Client: The target is ferredoxin from the Bacteroidota/Chlorobiota group: MAYIVAEPCVGCTFTDCVEVCPVDCFYVGPNFIVIHPDECIDCNACVPVCPVEAIYPEDELPEKWAHYAEWNAYLAPRWQALGHNLIEKRPESPPATDLSCAERPRSETDILTWEDDVQDEPGT

The starting nanobody, numbered sequentially along its chain, is: QLQLVESGGGLVQAGGSMRLSCAASGSIIDYVMGWHRQAPGKQRELVAAISDKGTVYDDSVKGRFTISRDNTKNTVYLQMNSLKVEDTAVYYCARFEKGERGWDYWGQGTQVTVSS

Structure prediction before any mutation:
């Protein structure tokens, strides 16, 4: 079974989930964070700590976000190859009490950015 | 090849305590170690895991079970208190290895039976 970061994380990236992950299976991009499905141990520890409730086990993922299952699996190894493994909360991420990132209007430019995939050449 | 050997299982009355041990044939210091259990007719489930960041527990055992390790003895422990009949299962020690399938080294298991 996989755990999946879904749309509420886009543009927020609180990274509180990273603090509780015993296996460090989170990988970060420009406006999103993903779980590597082959590294996750299914402990559920990250679910209650997400301020915007963005993380779901696969069998509880709302149908409207079903595509995030494939996106986590696609992006995680790519961001891993770029060295984007996150092992602690980022200082630039908002505190869990500041939900202003969730109040902004969505646009195509603010919905999941593939920037590292699109612009990435093989490299260090 | 890494070997994991569980011990300490057996029969215990509900409300009782039991300590499981898992001896590893090699170093566990840089790895995530875990206890899983499988009750009859059920899927194997994670009970607890320990890493350099700390410990995680299944909700059904929080406050009752404690995972710990002694890296100098390459041994992982599961202290089980306030045992319930629902805790009856075969308990497996496992080592997490990044890259392939995560949990790829398993012990043979030790039976824990909690009588009412």
């Amino acid at each position: 079974m996989a755990y999946i970061v879904a749309e509420p994380c886009v543009g927020c990236t609180f990274t509180d989930c990273v603090e509780v992950c015993p296996v460090d299976c989170f990988y970060v991009g420009p406006n999103f964070i993903v779980i590597h499905p082959d590294e996750c141990i299914d402990c559920n520890a990250c679910v209650p700590v997400c301020p915007v409730e963005a993380i779901y086990p696969e069998d509880e993922l709302p149908e409207k976000w079903a595509h995030y299952a494939e996106w986590n699996a696609y992006l995680a190894p790519r961001w891993q190859a770029l060295g984007h493994n996150l092992i602690e909360k980022r200082p630039e991420s908002p505190p869990a009490t500041d939900l202003s990132c969730a109040e902004r209007p969505r646009s195509e430019t603010d919905i999941l950015t593939w920037e590292d995939d699109v612009q990435d050449e093989p490299g260090t | 090849q890494l070997q994991l050997v569980e011990s300490g299982g057996g029969l215990v009355q509900a409300g009782g305590s039991m300590r499981l041990s898992c001896a590893a044939s090699g170093s566990i210091i840089d790895y995530v170690m875990g206890w899983h259990r499988q009750a009859p007719g059920k899927q194997r489930e994670l009970v607890a895991a320990i890493s350099d960041k700390g410990t995680v527990y299944d909700d059904s055992v929080k406050g009752r079970f404690t995972i710990s390790r002694d890296n100098t003895k390459n041994t992982v422990y599961l202290q089980m208190n306030s045992l319930k009949v629902e805790d009856t299962a075969v308990y497996y020690c496992a080592r997490f290895e990044k890259g392939e399938r995560g949990w790829d080294y398993w012990g043979q298991g030790t039976q824990v039976t909690v009588s009412s």

Consultant: Every structure and binding outcome here comes from prediction rather than measurement.

Client: Can you tell me whether p.Lys53His improves or worsens binding to the target?

Consultant: It is predicted to worsen it. Lys53, in the binder's CDR2, forms a salt bridge with target Asp24 and hydrogen bonds to the backbone of Val18, Cys21 and Ile87. Histidine leaves no reliable binding pose, probably because it is shorter and mostly uncharged. The starting design remains the template, the best so far.

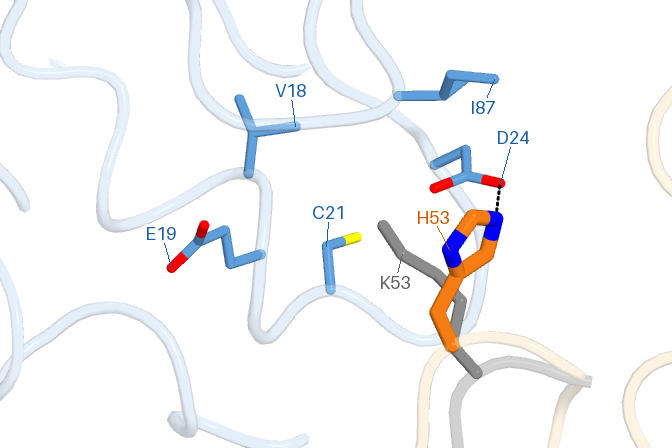
The p.Lys53His site, with the old side chain gray, the new one orange, and target Val18, Cys21, Asp24 and Ile87 blue. Throughout, dashed lines are the polar contacts of just the one model drawn; the text counts only contacts that most of the models share.

Client: Would the p.Gly54Ala variant hurt the binder's grip on the target?

Consultant: No, the predicted grip improves. Gly54 in CDR2 has no consistent contact, whereas alanine rests against target Pro22, suggesting a useful nonpolar fit for its methyl group. Elsewhere, binder Lys53 gains contact with target Glu19, and binder Lys98 loses its salt bridge to Glu39. This variant becomes the template.

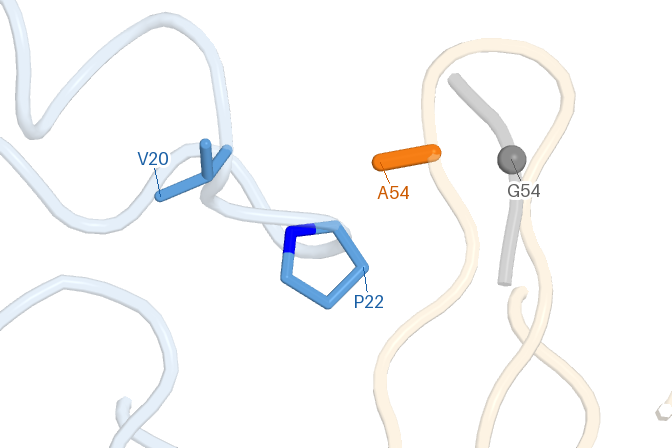
The p.Gly54Ala site with target Val20 and Pro22.

Client: Sort p.Ser51Arg into one of three bins: stronger binder, weaker binder, or no change.

Consultant: A far weaker binder, as modelled. Ser51 in CDR2 lies against target Pro22 and hydrogen bonds to its backbone. With arginine, the binder cannot be placed with confidence. A long, charged side chain probably does not fit where the small serine sits.

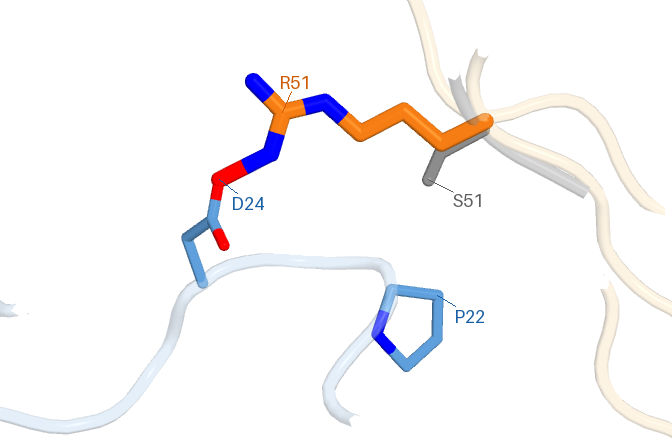
The p.Ser51Arg site with target Pro22 and Asp24.

Client: Does p.Lys53Tyr improve or worsen binding?

Consultant: It greatly worsens predicted binding. In this template, binder Lys53 pairs with target Asp24, touches Glu19 and hydrogen bonds to the backbone of Val18 and Ile87. Tyrosine yields no dependable complex. Its rigid ring and neutral hydroxyl seem a poor replacement for a flexible chain with a positive tip.

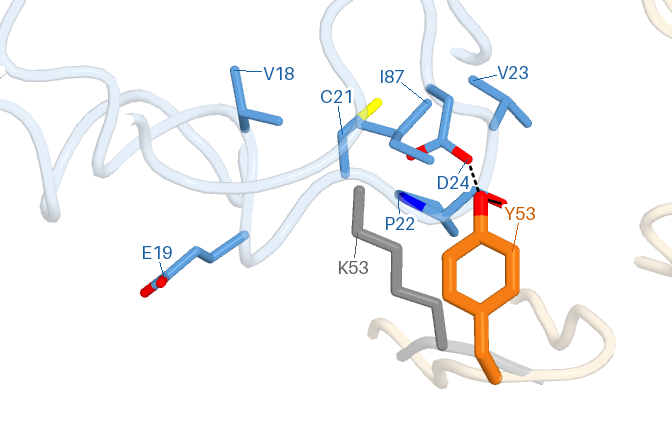
The p.Lys53Tyr site with target Val18, Glu19, Asp24 and Ile87.

Client: Would p.Val56Gly hurt the binder's grip?

Consultant: Yes, it is expected to weaken binding severely. Val56 in CDR2 nestles against target Pro22, Cys43 and Ala45, and the glycine variant has no convincing pose. Removing the side chain likely uncovers this nonpolar patch and may also loosen the binder's backbone.

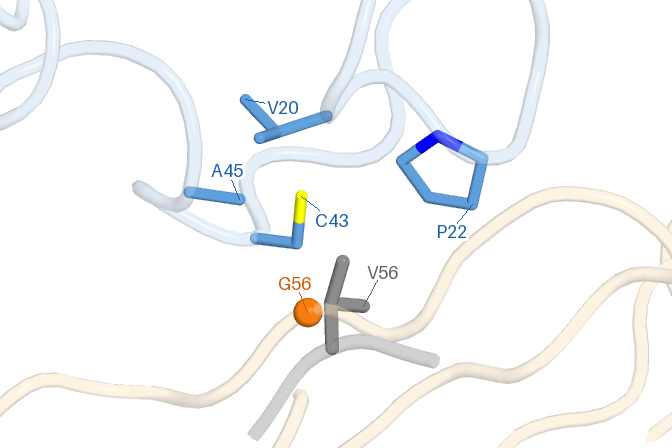
The p.Val56Gly site with target Pro22, Cys43 and Ala45.

Client: Where does p.Ala49Leu belong: stronger, weaker, or no change?

Consultant: Much weaker, by prediction. Ala49 in CDR2 only grazes target Ile41, yet with leucine the docking becomes uncertain. A light contact need not mean spare room, and the larger side chain may crowd the interface or the binder's own neighbouring residues.

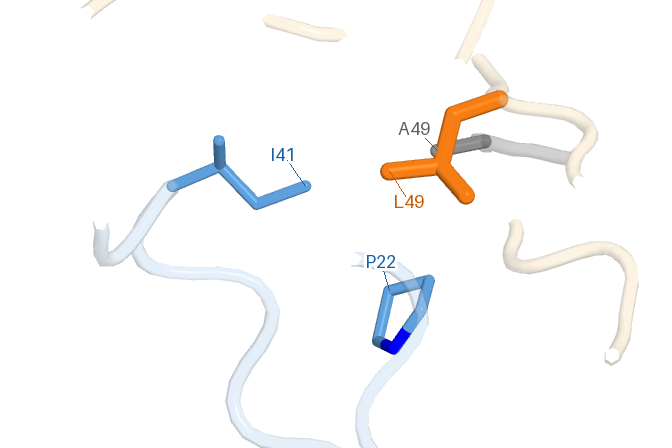
The p.Ala49Leu site with target Pro22 and Ile41.

Client: Can you tell me whether p.Lys53Gly improves or worsens binding?

Consultant: It worsens computed binding sharply, and no trustworthy pose emerges. Glycine has no side chain to replace the lysine's bonds to target Asp24 and the backbone of Val18 and Ile87. Since it adds no bulk, the result points to a need for lysine's own interactions.

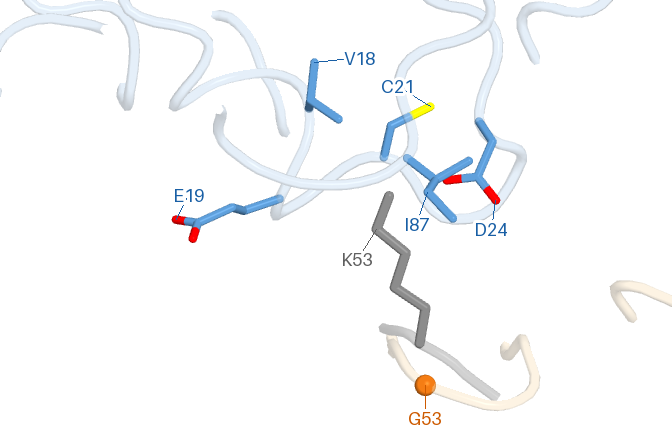
The p.Lys53Gly site with target Val18, Glu19, Asp24 and Ile87.

Client: Would p.Gly99Phe loosen the binder's hold?

Consultant: No, predicted binding holds about steady. Gly99 in CDR3 brushes target Glu39, and phenylalanine finds no lasting partner. Binder Lys98 gains a salt bridge to target Glu39 and a hydrogen bond to the Val23 backbone but loses one to Asn85, while binder Arg101 gains contact with target His36. These shifts bring no clear benefit, so the template keeps glycine.

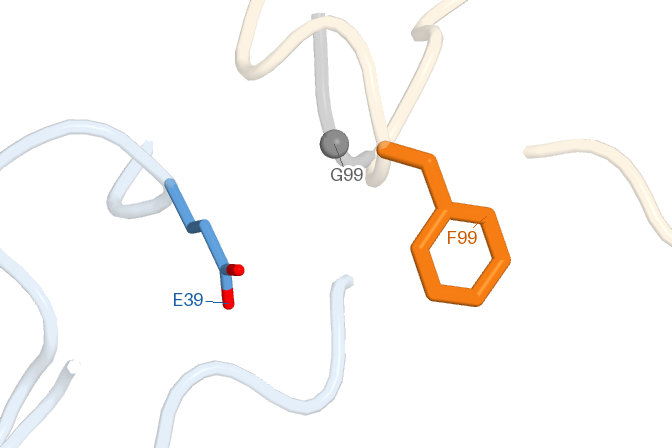
The p.Gly99Phe site with target Glu39.

Client: Sort p.Lys98Phe for me: stronger binder, weaker binder, or no change.

Consultant: A far weaker binder in the predictions. Lys98 in CDR3 hydrogen bonds to target Tyr27, Asn85 and the Asp24 backbone, and leans on Glu39. Phenylalanine gives no settled complex, plausibly because its ring offers neither hydrogen bonds nor positive charge to this acidic area.

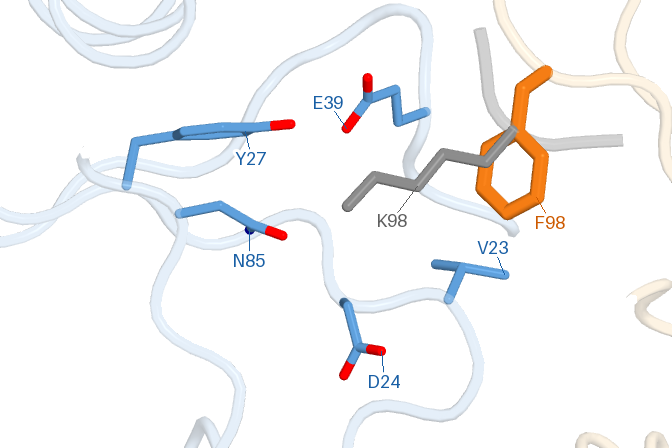
The p.Lys98Phe site with target Asp24, Tyr27, Glu39 and Asn85.

Client: Does p.Phe96Lys improve or worsen binding to the target?

Consultant: It improves modelled binding. At this CDR3 position, lysine keeps phenylalanine's contacts with target Val23, Glu39 and Ile41 and adds a hydrogen bond to the Glu39 backbone. Its hydrocarbon stem apparently stands in for the ring, while its charge suits the acidic surface.

Binder Lys98 also rearranges. It now lies against target Val23 and Asp24 and forms a salt bridge with the latter, giving up its Glu39 contact and its hydrogen bonds to Tyr27 and the Asp24 backbone. The template now carries p.Gly54Ala/p.Phe96Lys.

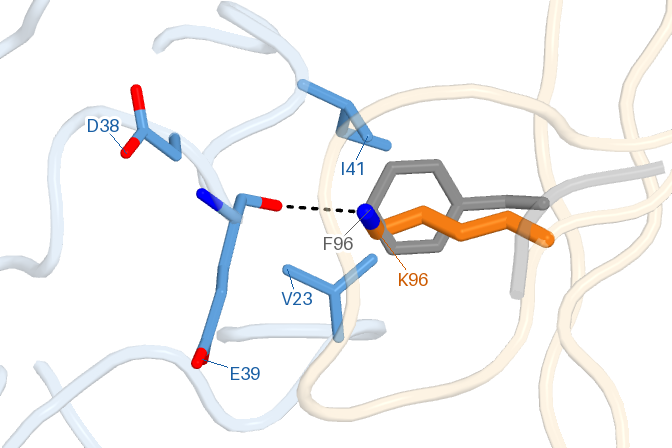
The p.Phe96Lys site with target Val23, Glu39 and Ile41.

Client: Would p.Lys53Ile hurt this template's grip?

Consultant: Yes, a large loss is predicted, with no reliable placement of the binder. Isoleucine is nonpolar and branched, so it cannot reproduce the lysine's salt bridge to target Asp24 or its hydrogen bonds to Val18 and Ile87. Hydrocarbon alone appears insufficient here.

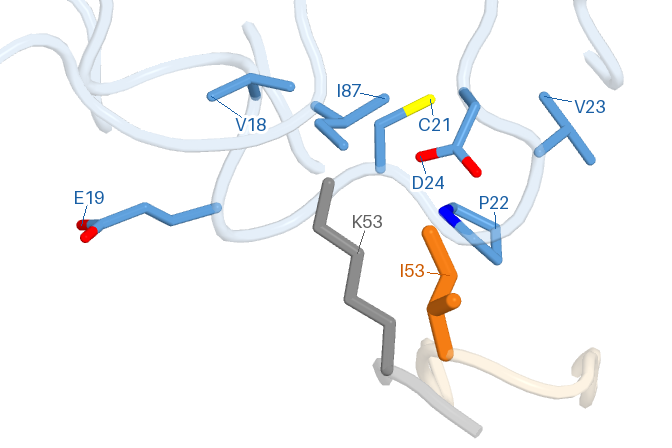
The p.Lys53Ile site with target Val18, Glu19, Asp24 and Ile87.

Client: On the current template, is p.Lys53Tyr stronger, weaker, or unchanged?

Consultant: Again far weaker, as computed. Binder Lys53 still engages target Val18, Glu19, Asp24 and Ile87, and tyrosine again leaves the pose unresolved. The added positive charge at binder position 96 does not seem to compensate for losing this one.

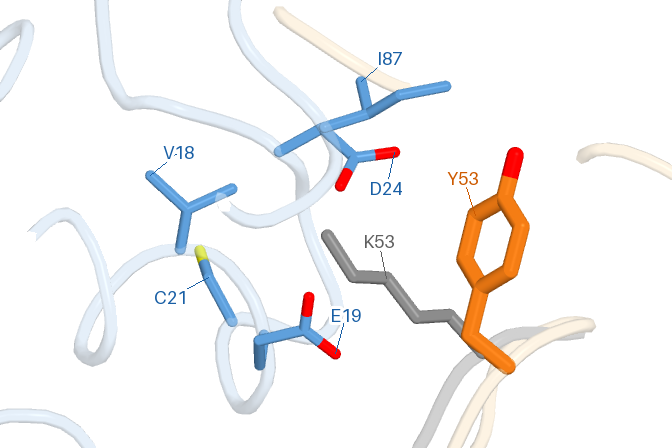
The p.Lys53Tyr variant laid onto the earlier design's pose, with target Val18, Asp24 and Ile87.

Client: Can you tell me whether p.Lys98Arg improves or worsens binding?

Consultant: It is predicted to worsen it. Like the lysine, arginine touches target Val23 and Asp24 and forms a salt bridge with Asp24, so the contacts do not explain the drop. The template keeps lysine.

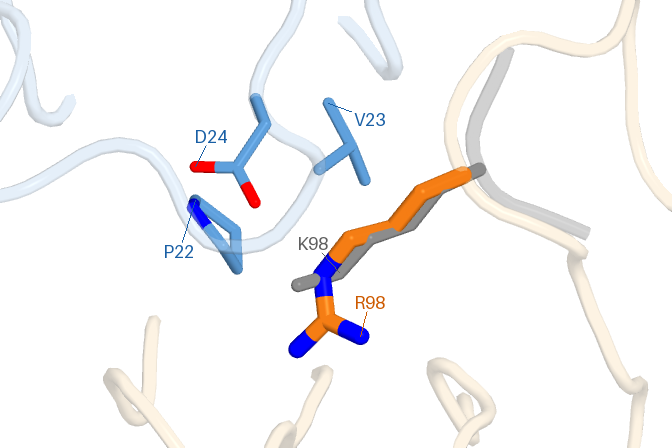
The p.Lys98Arg site with target Pro22, Val23 and Asp24.

Client: Would p.Lys53Gly hurt the grip of the current template?

Consultant: Yes, expected binding falls steeply here too, and no credible complex forms. The likely cause is again the missing amino group, which links target Asp24 with the backbone of Val18 and Ile87.

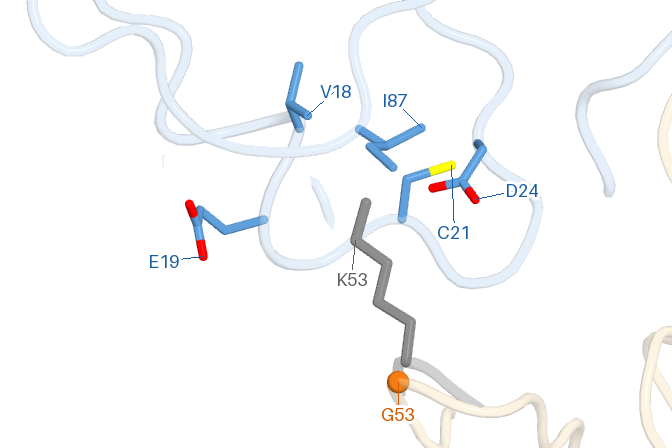
The p.Lys53Gly variant laid onto the earlier design's pose, with target Val18, Asp24 and Ile87.

Client: Which bin takes p.Glu100Tyr: stronger, weaker, or no change?

Consultant: Essentially no change in predicted binding. Glutamate and tyrosine at this CDR3 position both merely skim target Asp38 and Glu39. Removing a negative charge near acidic residues might seem helpful, but this side chain is probably too peripheral to matter. The template keeps glutamate.

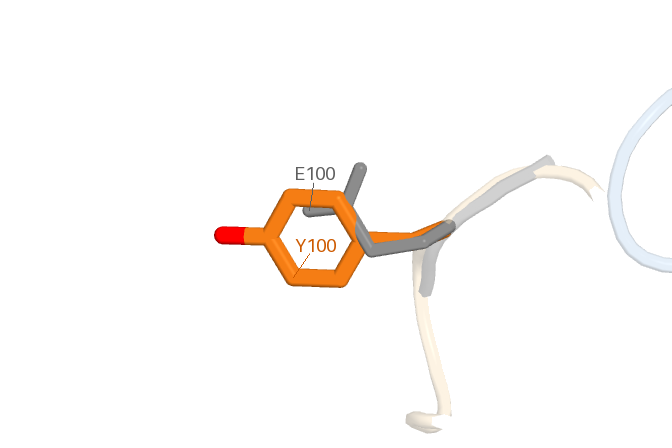
The p.Glu100Tyr site, with no target residue near enough to be drawn.

Client: Does p.Ala54Val improve or worsen binding?

Consultant: It improves predicted binding. Alanine reaches only target Pro22, while valine touches both Pro22 and Val20, so its branched side chain probably covers this nonpolar surface more fully. Next door, binder Lys53 regains its hydrogen bond to the backbone of target Cys21. This variant becomes the template.

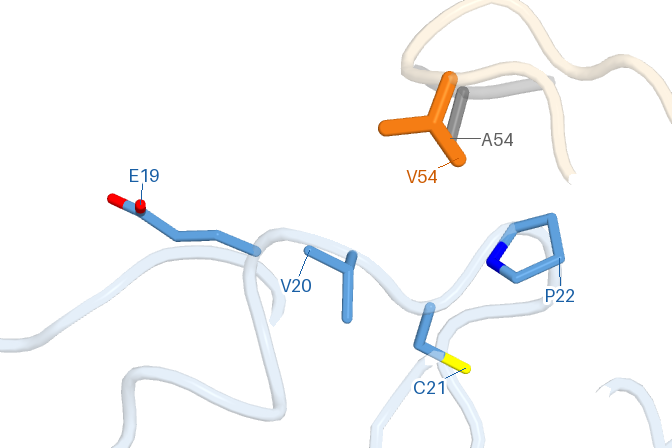
The p.Ala54Val site with target Val20, Cys21 and Pro22.

Client: Would the p.Gly102Pro variant hurt the binder's grip?

Consultant: Yes, it weakens modelled binding greatly. Gly102 in CDR3 makes a backbone-to-backbone hydrogen bond with target Asp38, whereas proline hardly reaches that residue. Proline lacks an amide hydrogen and restricts the loop's shape, and either could cost the bond.

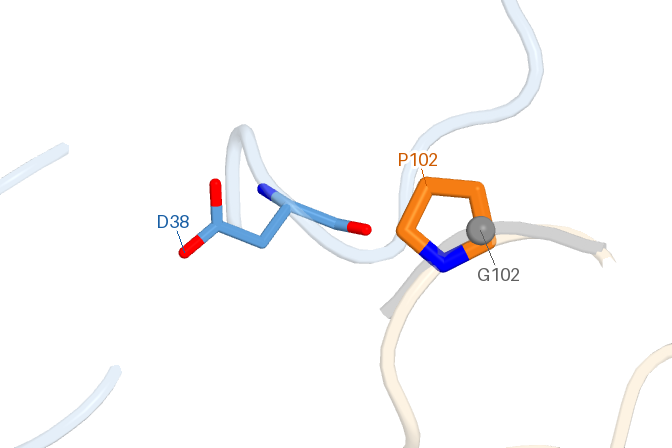
The p.Gly102Pro site with target Asp38.

Client: Sort p.Arg101Leu: stronger binder, weaker binder, or no change.

Consultant: A much weaker binder, by prediction. Arg101 in CDR3 lies along target Asp38 and forms a salt bridge with it. Leucine leaves the binding arrangement in doubt, presumably because a nonpolar side chain cannot pair with that carboxylate.

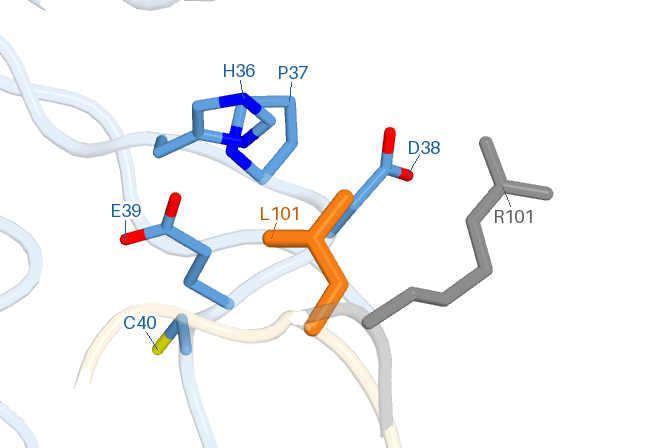
The p.Arg101Leu variant laid onto the earlier design's pose, with target His36, Asp38 and Glu39.

Client: Which design is best overall?

Consultant: The one carrying p.Gly54Val/p.Phe96Lys relative to the start. It ranks far above the starting design, and its interface is predicted with confidence. Its sequence is: QLQLVESGGGLVQAGGSMRLSCAASGSIIDYVMGWHRQAPGKQRELVAAISDKVTVYDDSVKGRFTISRDNTKNTVYLQMNSLKVEDTAVYYCARKEKGERGWDYWGQGTQVTVSS

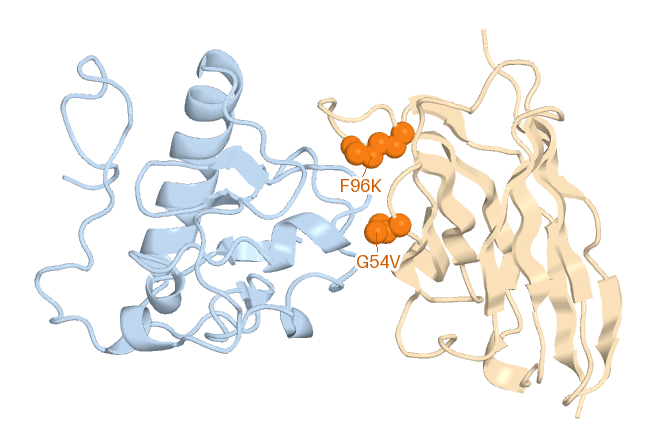
The whole final complex, with the target pale blue, the binder pale orange and the side chains from p.Gly54Val/p.Phe96Lys as orange spheres.

Client: What does this target want from a binder?

Consultant: The predictions favor well-placed positive charges around a nonpolar patch. Binder Lys53 and Lys98 pair with target Asp24, binder Arg101 pairs with Asp38, and binder Lys96 bonds to the Glu39 backbone. The target's backbone also takes hydrogen bonds from binder Ser51, Lys53 and Gly102.

For the nonpolar part, they favor valines at binder positions 54 and 56, together covering target Val20, Pro22, Cys43 and Ala45. Binder Val32, Leu46 and Trp103 add contacts across target Val23, Ile41 and Cys43, though no variant tests them.

They disfavor every substitution tried at binder Lys53, nonpolar replacements at 98 or 101, and even arginine at 98. They also argue against bulk at 49 or 51, glycine at 56 and proline at 102. The aromatic rings tried at 99 and 100 are tolerated but bring no predicted gain.